# Covering grease, answering charge: a binder for a MazG helical face

The site in this handout poses a mixed chemical problem. Greasy side chains, several of them methionines, lie on helices beside acids and bases. A binder has to cover the grease without stranding the charges.

The target is a MazG nucleotide pyrophosphohydrolase domain-containing protein from Actinomycetes. Its binder is a 72-residue minibinder. No binding has been measured here: the structures and the outcomes are all computed predictions.

Target sequence: MTPEQWATVRRLADWLDAANGSGEQETAMRLMKLGEETGEVMQAYIGTTGQNPRKGRTHSASDVADELCDVILTAAVALHRFTDDPAAALDRKIRQVALRSLPSAADAVD

Starting binder sequence: MLSDEEIERIAREEILKHALPKHKATLIFFLAPNRNIIALFAGLEPGADLSEEDVRAGARKTISEMKNYVSF

Co-folded model of the target and the binder:
């Protein structure tokens, strides 16, 4: 995520604080909304499969991508409640996961 | 004094009765098993003893806040 994108996410977080409050209840609600958004990803994916033959295919791959983006944005907004530097927190986590889970570029074999 | 299992059962009952269908799974998963979140929405301290009335009040408040929550 770019610095400009992080600046926009901070503005969204400030907007939500203005609309909903900024206390512990808002923090809990914001995290519960993240859970709801995750459920919507799965509903969209189910809709691409045509699992209910009476309904057919109700969703596309771009609908799933949109729901995943909502999850990413919701999480990035919520992260502002738990760190003063959400970009650095995410960067540290990415590096940590890559180090434990991916071979190094020098050791990678095609 | 209600056990954690009784608290969860009462909160789940409120969710099934009063929450919008699209919120039920989230509230059952994240609210009902979490007595301190129920207490928070009931206006009580973490670790407070919760009466049945407290559990219902906390669950109903959370349900209402979720219905009225402003999101992008």
């Amino acid at each position: 995520m770019t610095p400009e994108q992080w600046a926009t996410v901070r503005r969204l977080a400030d907007w939500l604080d203005a609309a909903n409050g900024s206390g512990e209840q808002e923090t809990a609600m914001r995290l519960m909304k993240l859970g709801e958004e995750t459920g919507e990803v799965m509903q969209a994916y189910i809709g691409t499969t045509g699992q209910n033959p009476r309904k057919g295919r109700t969703h596309s791959a771009s609908d799933v991508a949109d729901e995943l983006c909502d999850v990413i944005l919701t999480a990035a907004v919520a992260l502002h409640r738990f760190t003063d530097d959400p970009a650095a927190a995410l960067d540290r986590k990415i590096r940590q996961v890559a180090l434990r889970s991916l071979p190094s570029a020098a050791d990678a074999v095609d | 004094m209600l056990s954690d299992e009784e608290i969860e059962r009462i909160a789940r009952e409120e969710i099934l009765k009063h929450a919008l269908p699209k919120h039920k799974a989230t509230l059952i998963f994240f609210l009902a098993p979490n007595r301190n979140i129920i207490a928070l929405f009931a206006g009580l301290e973490p670790g407070a003893d919760l009466s049945e009335e407290d559990v219902r009040a906390g669950a109903r408040k959370t349900i209402s806040e979720m219905k009225n929550y402003v999101s992008f």

In the starting model, binder helices 2, 3 and 4 lie against the target's helices, and the binder's C-terminal loop reaches further along. F41 covers target residues Q25, A28, M29 and M32, while F72 sits among target L16, L73 and V77. Each step below changes the parent sequence, meaning the best design so far.

## Y69L with S71H

What happens when two loop residues near the binder's C-terminus change together, Y69 to leucine and S71 to histidine?

The pair is predicted to be strongly harmful, so the parent sequence stays. Y69 had lain against target N20, E26, M29 and K33, with a hydrogen bond to E26; S71 made only slight contacts. The new model gives no reliable placement for either residue. Leucine cannot hydrogen-bond to E26 through its side chain, which may be part of the cost, but S71H is not separated from it.

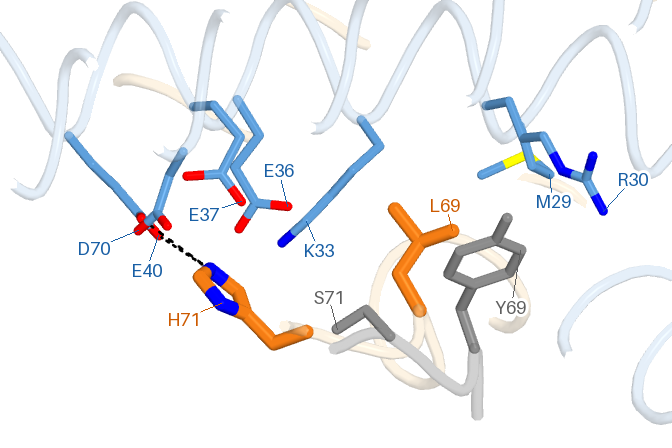
Y69L and S71H near target M29, R30, K33 and E36, with the old side chains gray, the new ones orange and the target's residues blue. Dashes in these pictures mark polar contacts in a single prediction; the text counts only contacts that most of the models share.

## L40Y

Can L40, on helix 3, become a larger aromatic residue that also carries a hydroxyl?

This substitution is predicted to impair binding by a wide margin, and the parent sequence is kept. L40 rests on target E24 and Q25, and its backbone hydrogen-bonds to Q25. With tyrosine the modelled interface is no longer trustworthy, so there are no new contacts to compare. The extra bulk may be hard to fit here.

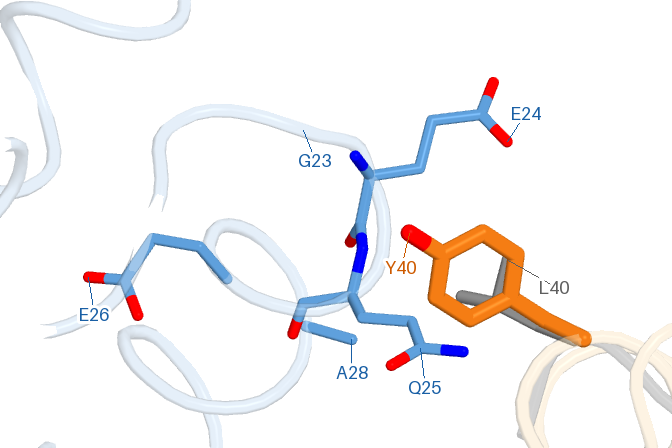
L40Y laid onto the earlier design's pose, near target G23, E24, Q25, E26 and A28.

## T62L

Would a bigger, greasier side chain serve better at T62 on helix 4?

No: the computed outcome is harmful, and the parent sequence does not change. T62 touches target M32, a greasy neighbor that leucine might be expected to suit. Yet the model with L62 settles on no dependable pose, and the contacts do not explain why.

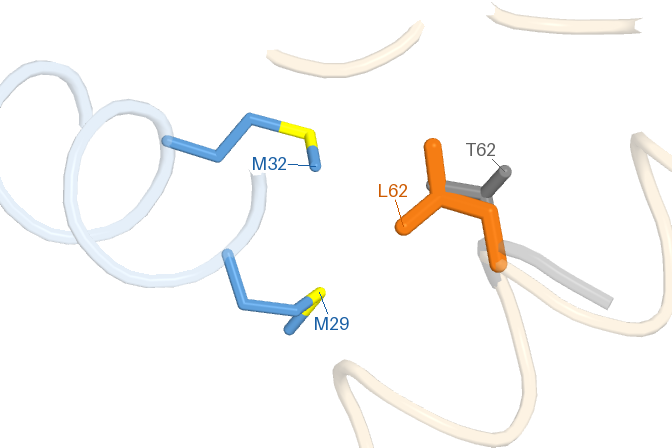
T62L beside target M29 and M32.

## M66F with Y69R

What if helix 4 gains an aromatic ring through M66F while the loop gains a positive charge through Y69R?

Together they are predicted to improve binding, and both carry forward into a new parent sequence. M66 had touched target M29 and E36; F66 covers M29, M32, K33 and E36. R69 replaces tyrosine's hydrogen bond to E26 with a salt bridge and still touches M29, although it sits near the like charge of target R30. A broad ring over methionine and a base facing an acid both look favorable, but this step cannot divide the credit.

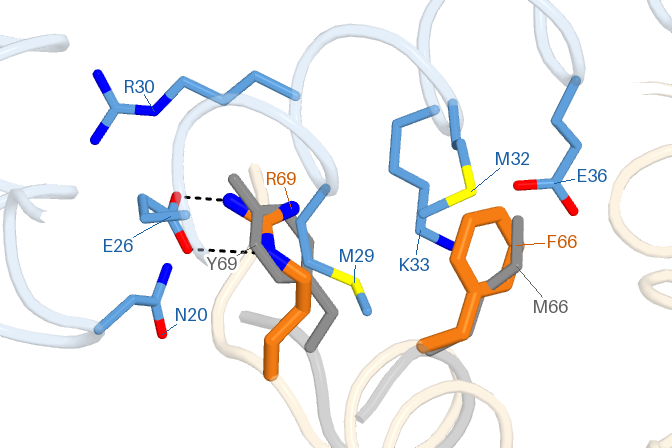
M66F and Y69R near target N20, E26, M29, R30, M32, K33 and E36.

## F41L with V70I

How do two changes of greasy shape fare together, F41L on helix 3 and V70I in the loop?

The combination is predicted to be harmful, and the parent sequence remains in place. L41 keeps only slight contact with target Q25, A28 and M29, and loses M32. I70 holds everything V70 had: W15, A19 and a backbone hydrogen bond to N20. The smaller side chain at 41 is the likelier cause, though the two changes are not separated here.

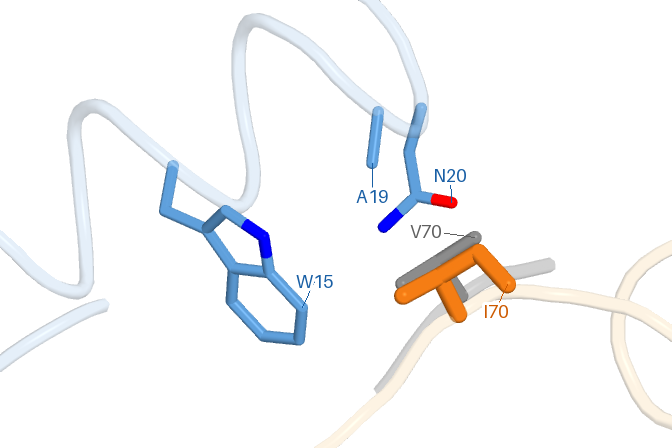
V70I beside target W15, A19 and N20.

## E65R

What does reversing the charge at E65, on helix 4, do?

It is predicted to be helpful, and R65 joins the parent sequence. E65 had only rested against target M29. R65 keeps that contact and adds a salt bridge with E26, a hydrogen bond to Q25 and another to the backbone of N20. A base probably suits this acidic neighborhood better than another acid does.

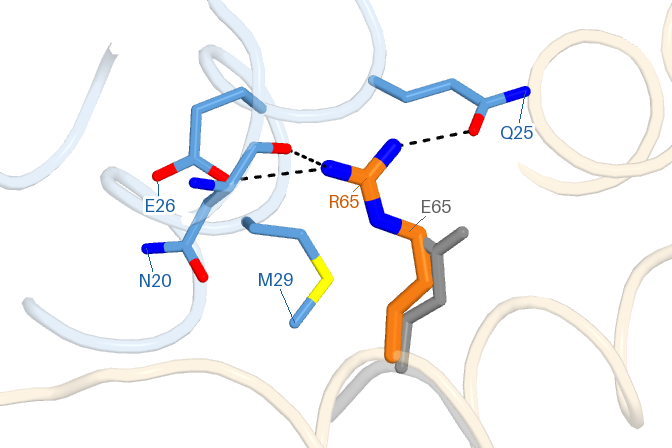
E65R near target N20, Q25, E26 and M29.

## K61R with R69L

Can K61 on helix 4 trade one base for another while R69 in the loop becomes a neutral, greasy leucine?

Binding is predicted to suffer badly, so the parent sequence is unchanged. R61 touches target Q25 as lightly as K61 did. L69 lies against N20 and M29 but gives up the salt bridge with E26. That lost charge pairing may explain much of the drop, even though leucine also removes the like charge near R30. K61R was not tested alone.

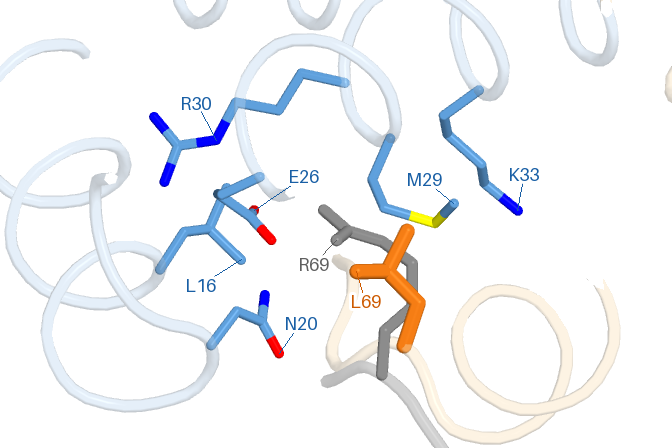
R69L near target L16, N20, E26, M29, R30 and K33.

## K22Y

Does an aromatic residue help in place of K22 on helix 2?

The predicted effect is strongly harmful, and the parent sequence stands. Both K22 and Y22 make only slight contact with target E36. Elsewhere, binder T26 loses its contact with target M32, while F66 gains one with E36. These small shifts do not account for so large a drop.

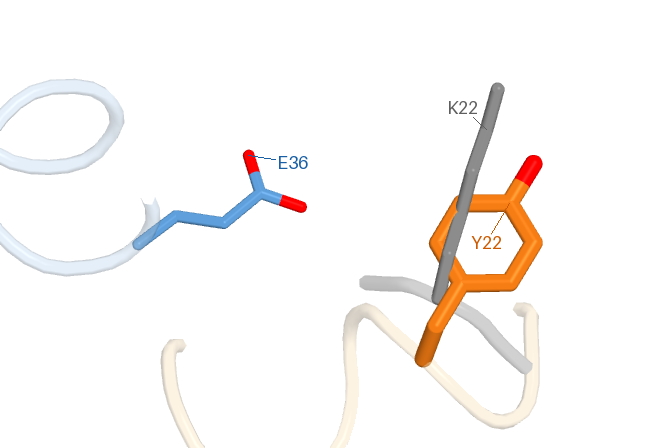
K22Y beside target E36.

## F72R

Could the last residue, F72, do better as a long, charged arginine?

It is predicted to impair binding, and F72 is retained in the parent sequence. R72 gains plenty on paper: salt bridges with target E37 and D70, plus hydrogen bonds to T74 and to the backbone of D70. What it loses is the contact with L16, L73 and V77. The new polar contacts apparently do not repay the lost greasy cover.

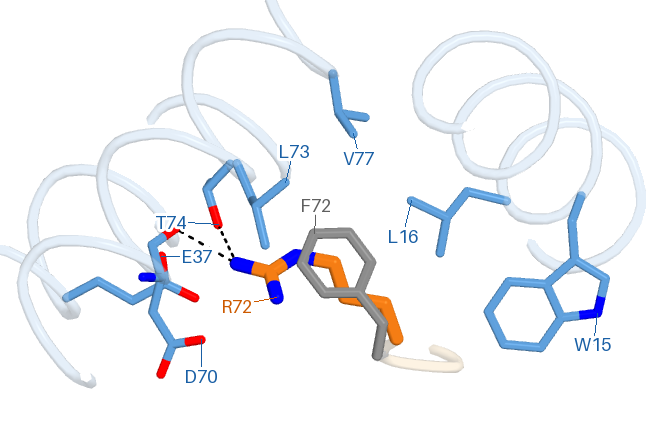
F72R near target W15, L16, E37, D70, L73, T74 and V77.

## A48S with R65I

What follows from a small polar change in a loop, A48S, made together with R65I on helix 4?

The pair is predicted to be strongly harmful and is not carried forward. I65 still touches target M29 but loses the salt bridge with E26 and the hydrogen bonds to Q25 and the N20 backbone. Residue 48 has no steady target contact before or after. Lost polar contacts are one candidate cause, but this step alone cannot say which substitution matters.

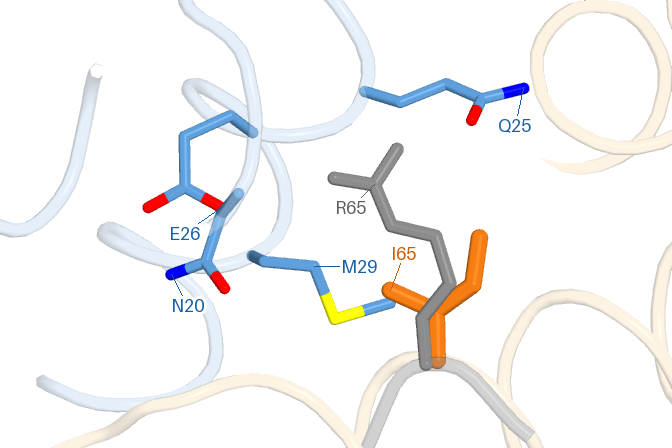
R65I near target N20, Q25, E26 and M29.

## F41N with F72V

What if both phenylalanines shrink, F41 to a polar asparagine and F72 to valine?

Taken together, these changes are predicted to be very harmful, and the parent sequence keeps both rings. N41 retains only slight contact with target Q25 and M29. V72 does find greasy neighbors, namely L12, W15, L16 and L73, but loses V77. The loss of aromatic bulk is a reasonable suspect, with the two positions left unseparated.

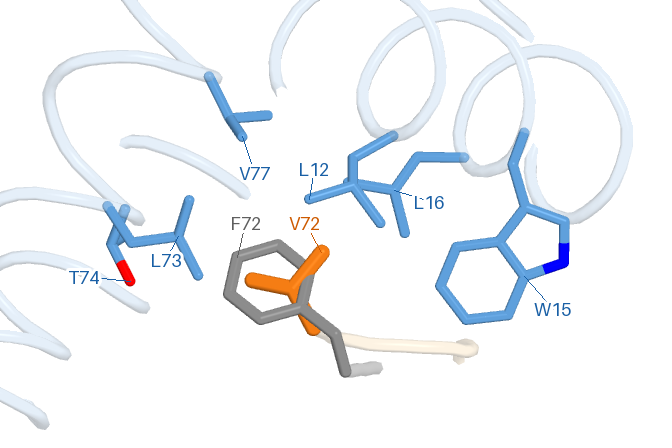
F72V near target L12, W15, L16, L73, T74 and V77.

## H23Y with F41I

Can a tyrosine at H23 on helix 2 go along with a branched isoleucine at F41?

This step is predicted to impair binding, and the parent sequence continues as before. Y23 makes firmer contact with target E36 than H23 did. I41 gains a backbone hydrogen bond to Q25 but covers only M29, where F41 had also covered A28 and M32. The smaller side chain probably leaves more of the methionine surface open, though H23Y may contribute.

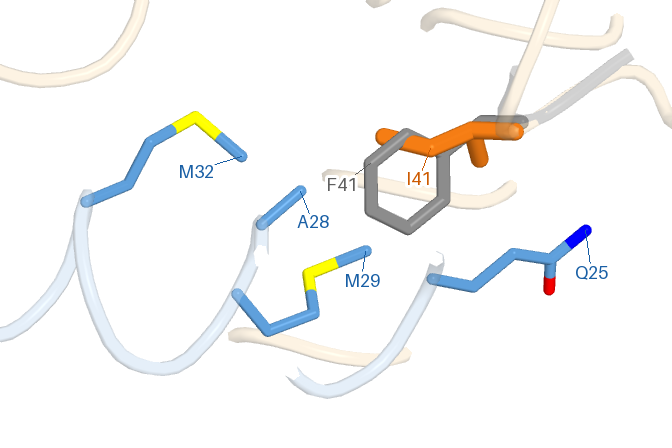
F41I near target Q25, A28, M29 and M32.

## R65I

What does R65I do by itself, without a change at A48?

It is predicted to be harmless: the two designs come out about even, and the parent sequence keeps R65. Isoleucine gives up the polar contacts with target N20, Q25 and E26 but still rests on M29. So those contacts may add little, and the earlier gain from E65R may owe more to removing an acid near E26. The large drop seen with A48S then points to that change or to the combination, for reasons the contacts do not show.

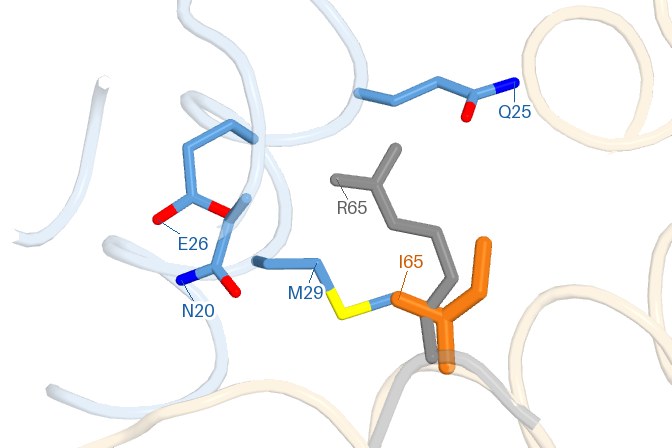
R65I alone, near target N20, Q25, E26 and M29.

## F72Y

Is a hydroxyl tolerated on the ring at position 72?

The substitution is predicted to be harmful, so phenylalanine stays in the parent sequence. Y72 gains a hydrogen bond to target T74 and remains against L16 and L73, but loses V77. A polar group is probably a poor match for such a greasy patch.

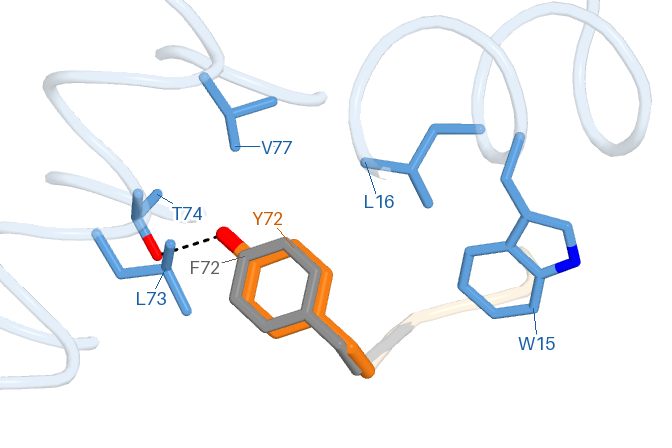
F72Y near target W15, L16, L73, T74 and V77.

## R65Y with F72Y

How does F72Y fare when R65 becomes tyrosine as well?

The double change is predicted to be strongly harmful, and the parent sequence is untouched. Y65 touches target Q25, E26 and M29, with hydrogen bonds to E26 and to the N20 backbone, but has no charge to pair with E26. Y72 bonds to T74 and this time keeps V77. F72Y is already harmful alone, so R65Y may add to the damage, though it was never tested separately.

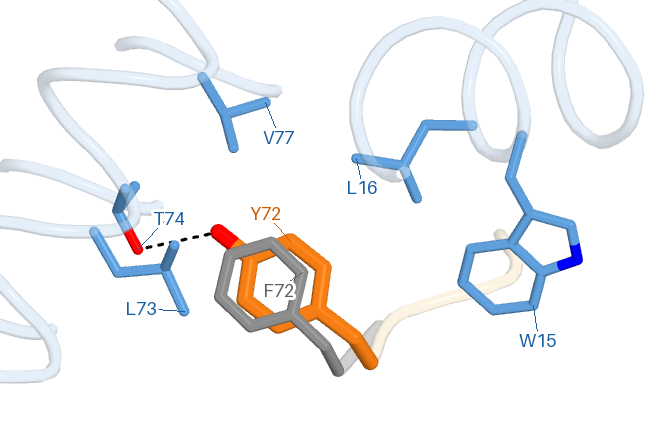
F72Y, from the double change, near target W15, L16, L73, T74 and V77.

## F66I

Does position 66 on helix 4 need a ring, or will a branched greasy side chain do?

Isoleucine is predicted to impair binding, and the parent sequence holds on to F66. I66 still touches target M29 but no longer reaches M32, and binder F41 loses its own contact with M32. The smaller side chain probably covers the methionines less well.

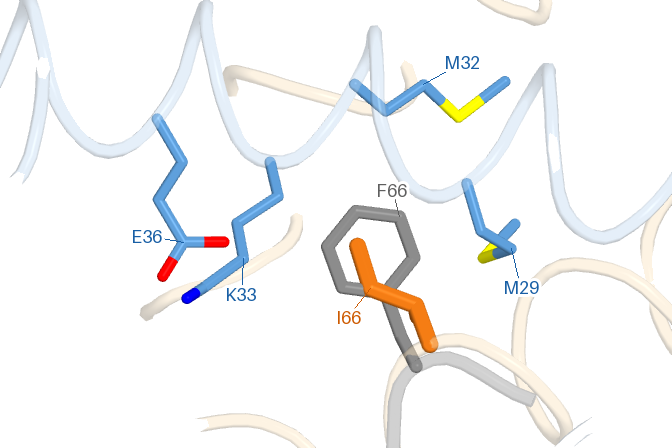
F66I near target M29, M32, K33 and E36.

## F41L

With V70 left alone, what does F41L do?

It is still predicted to be harmful, and the parent sequence retains F41. The contacts with target Q25, A28 and M29 become slight, and M32 is lost. This supports the reading that leucine is too small a replacement for the ring.

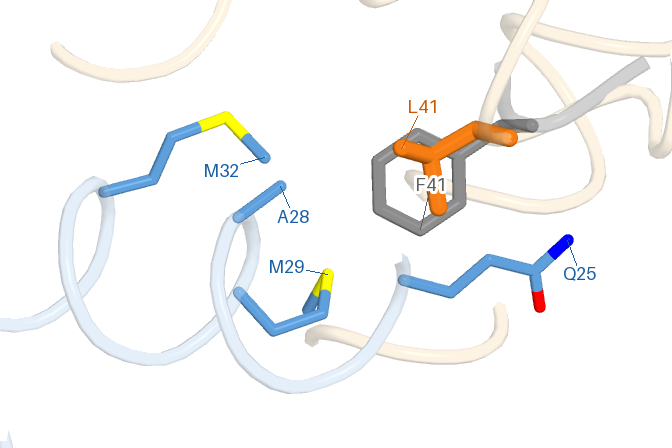
F41L near target Q25, A28, M29 and M32.

## P21E with I37L

What comes of changing P21 on helix 2 to glutamate and I37 on helix 3 to leucine?

Together they are predicted to be helpful, and both enter the parent sequence. Residue 21 has no steady target contact in either form. L37 gains only a light touch on target A28 and M32. The contacts do not really explain the improvement, and neither substitution can claim it.

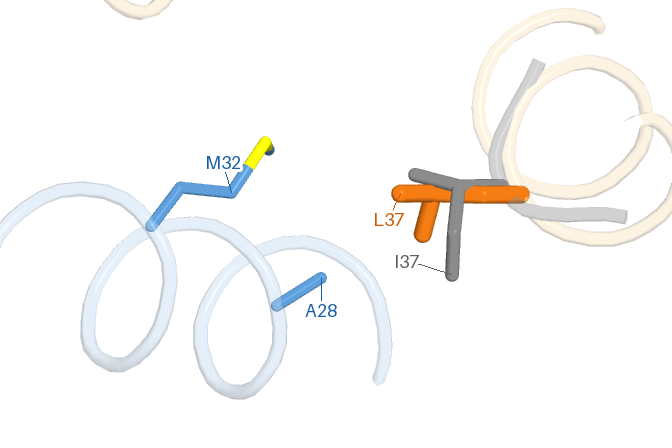
I37L beside target A28 and M32.

## F66Y with V70P

Can F66 take on a hydroxyl while V70 in the loop becomes proline?

The pair is predicted to impair binding and is not adopted. Y66 keeps target M29 and M32 and adds contact with E36, including a hydrogen bond. P70 stays against W15 and A19 but loses the backbone hydrogen bond to N20. That loss is a plausible cost, though F66Y could share the blame.

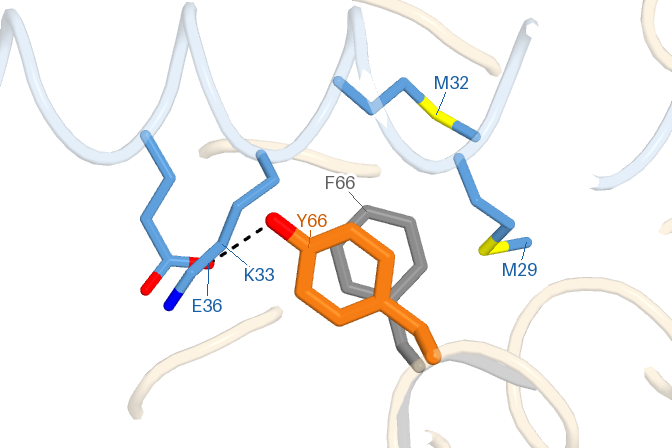
F66Y near target M29, M32, K33 and E36.

## The best design

The best design carries M66F, Y69R, E65R, P21E and I37L, and is predicted to bind far better than the starting sequence.

Final binder sequence: MLSDEEIERIAREEILKHALEKHKATLIFFLAPNRNLIALFAGLEPGADLSEEDVRAGARKTISRFKNRVSF

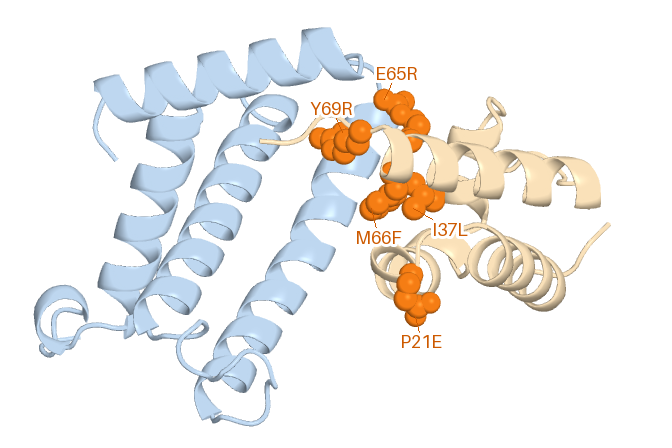
The whole final complex, with the target pale blue, the binder pale orange and the side chains that differ from the start shown as orange spheres.

## What this target wants from a binder

The predictions favor aromatic cover over the greasy surface. At binder position 41, phenylalanine spans target A28, M29 and M32; leucine is harmful alone, and isoleucine and asparagine appear only in harmful pairs. At 66, phenylalanine beats isoleucine, while tyrosine remains unresolved. At 72, a plain phenylalanine is favored among target L16, L73 and V77: tyrosine and arginine are each harmful despite their new polar contacts.

Near target E26, the predictions favor a base at position 69, although each change there came with another. Position 65 accepts arginine or isoleucine about equally, so the clearest advice is to avoid an acid. At 70, a small greasy residue with its backbone hydrogen bond to N20 is a sensible choice; proline is doubtful, and isoleucine is untested alone.

Leucine at 40, threonine at 62 and lysine at 22 are best left alone, since the one replacement tried at each is harmful. Positions 21 and 37 may matter too, but the contacts do not show how. The broader lesson is that new hydrogen bonds or salt bridges do not reliably make up for lost greasy contact.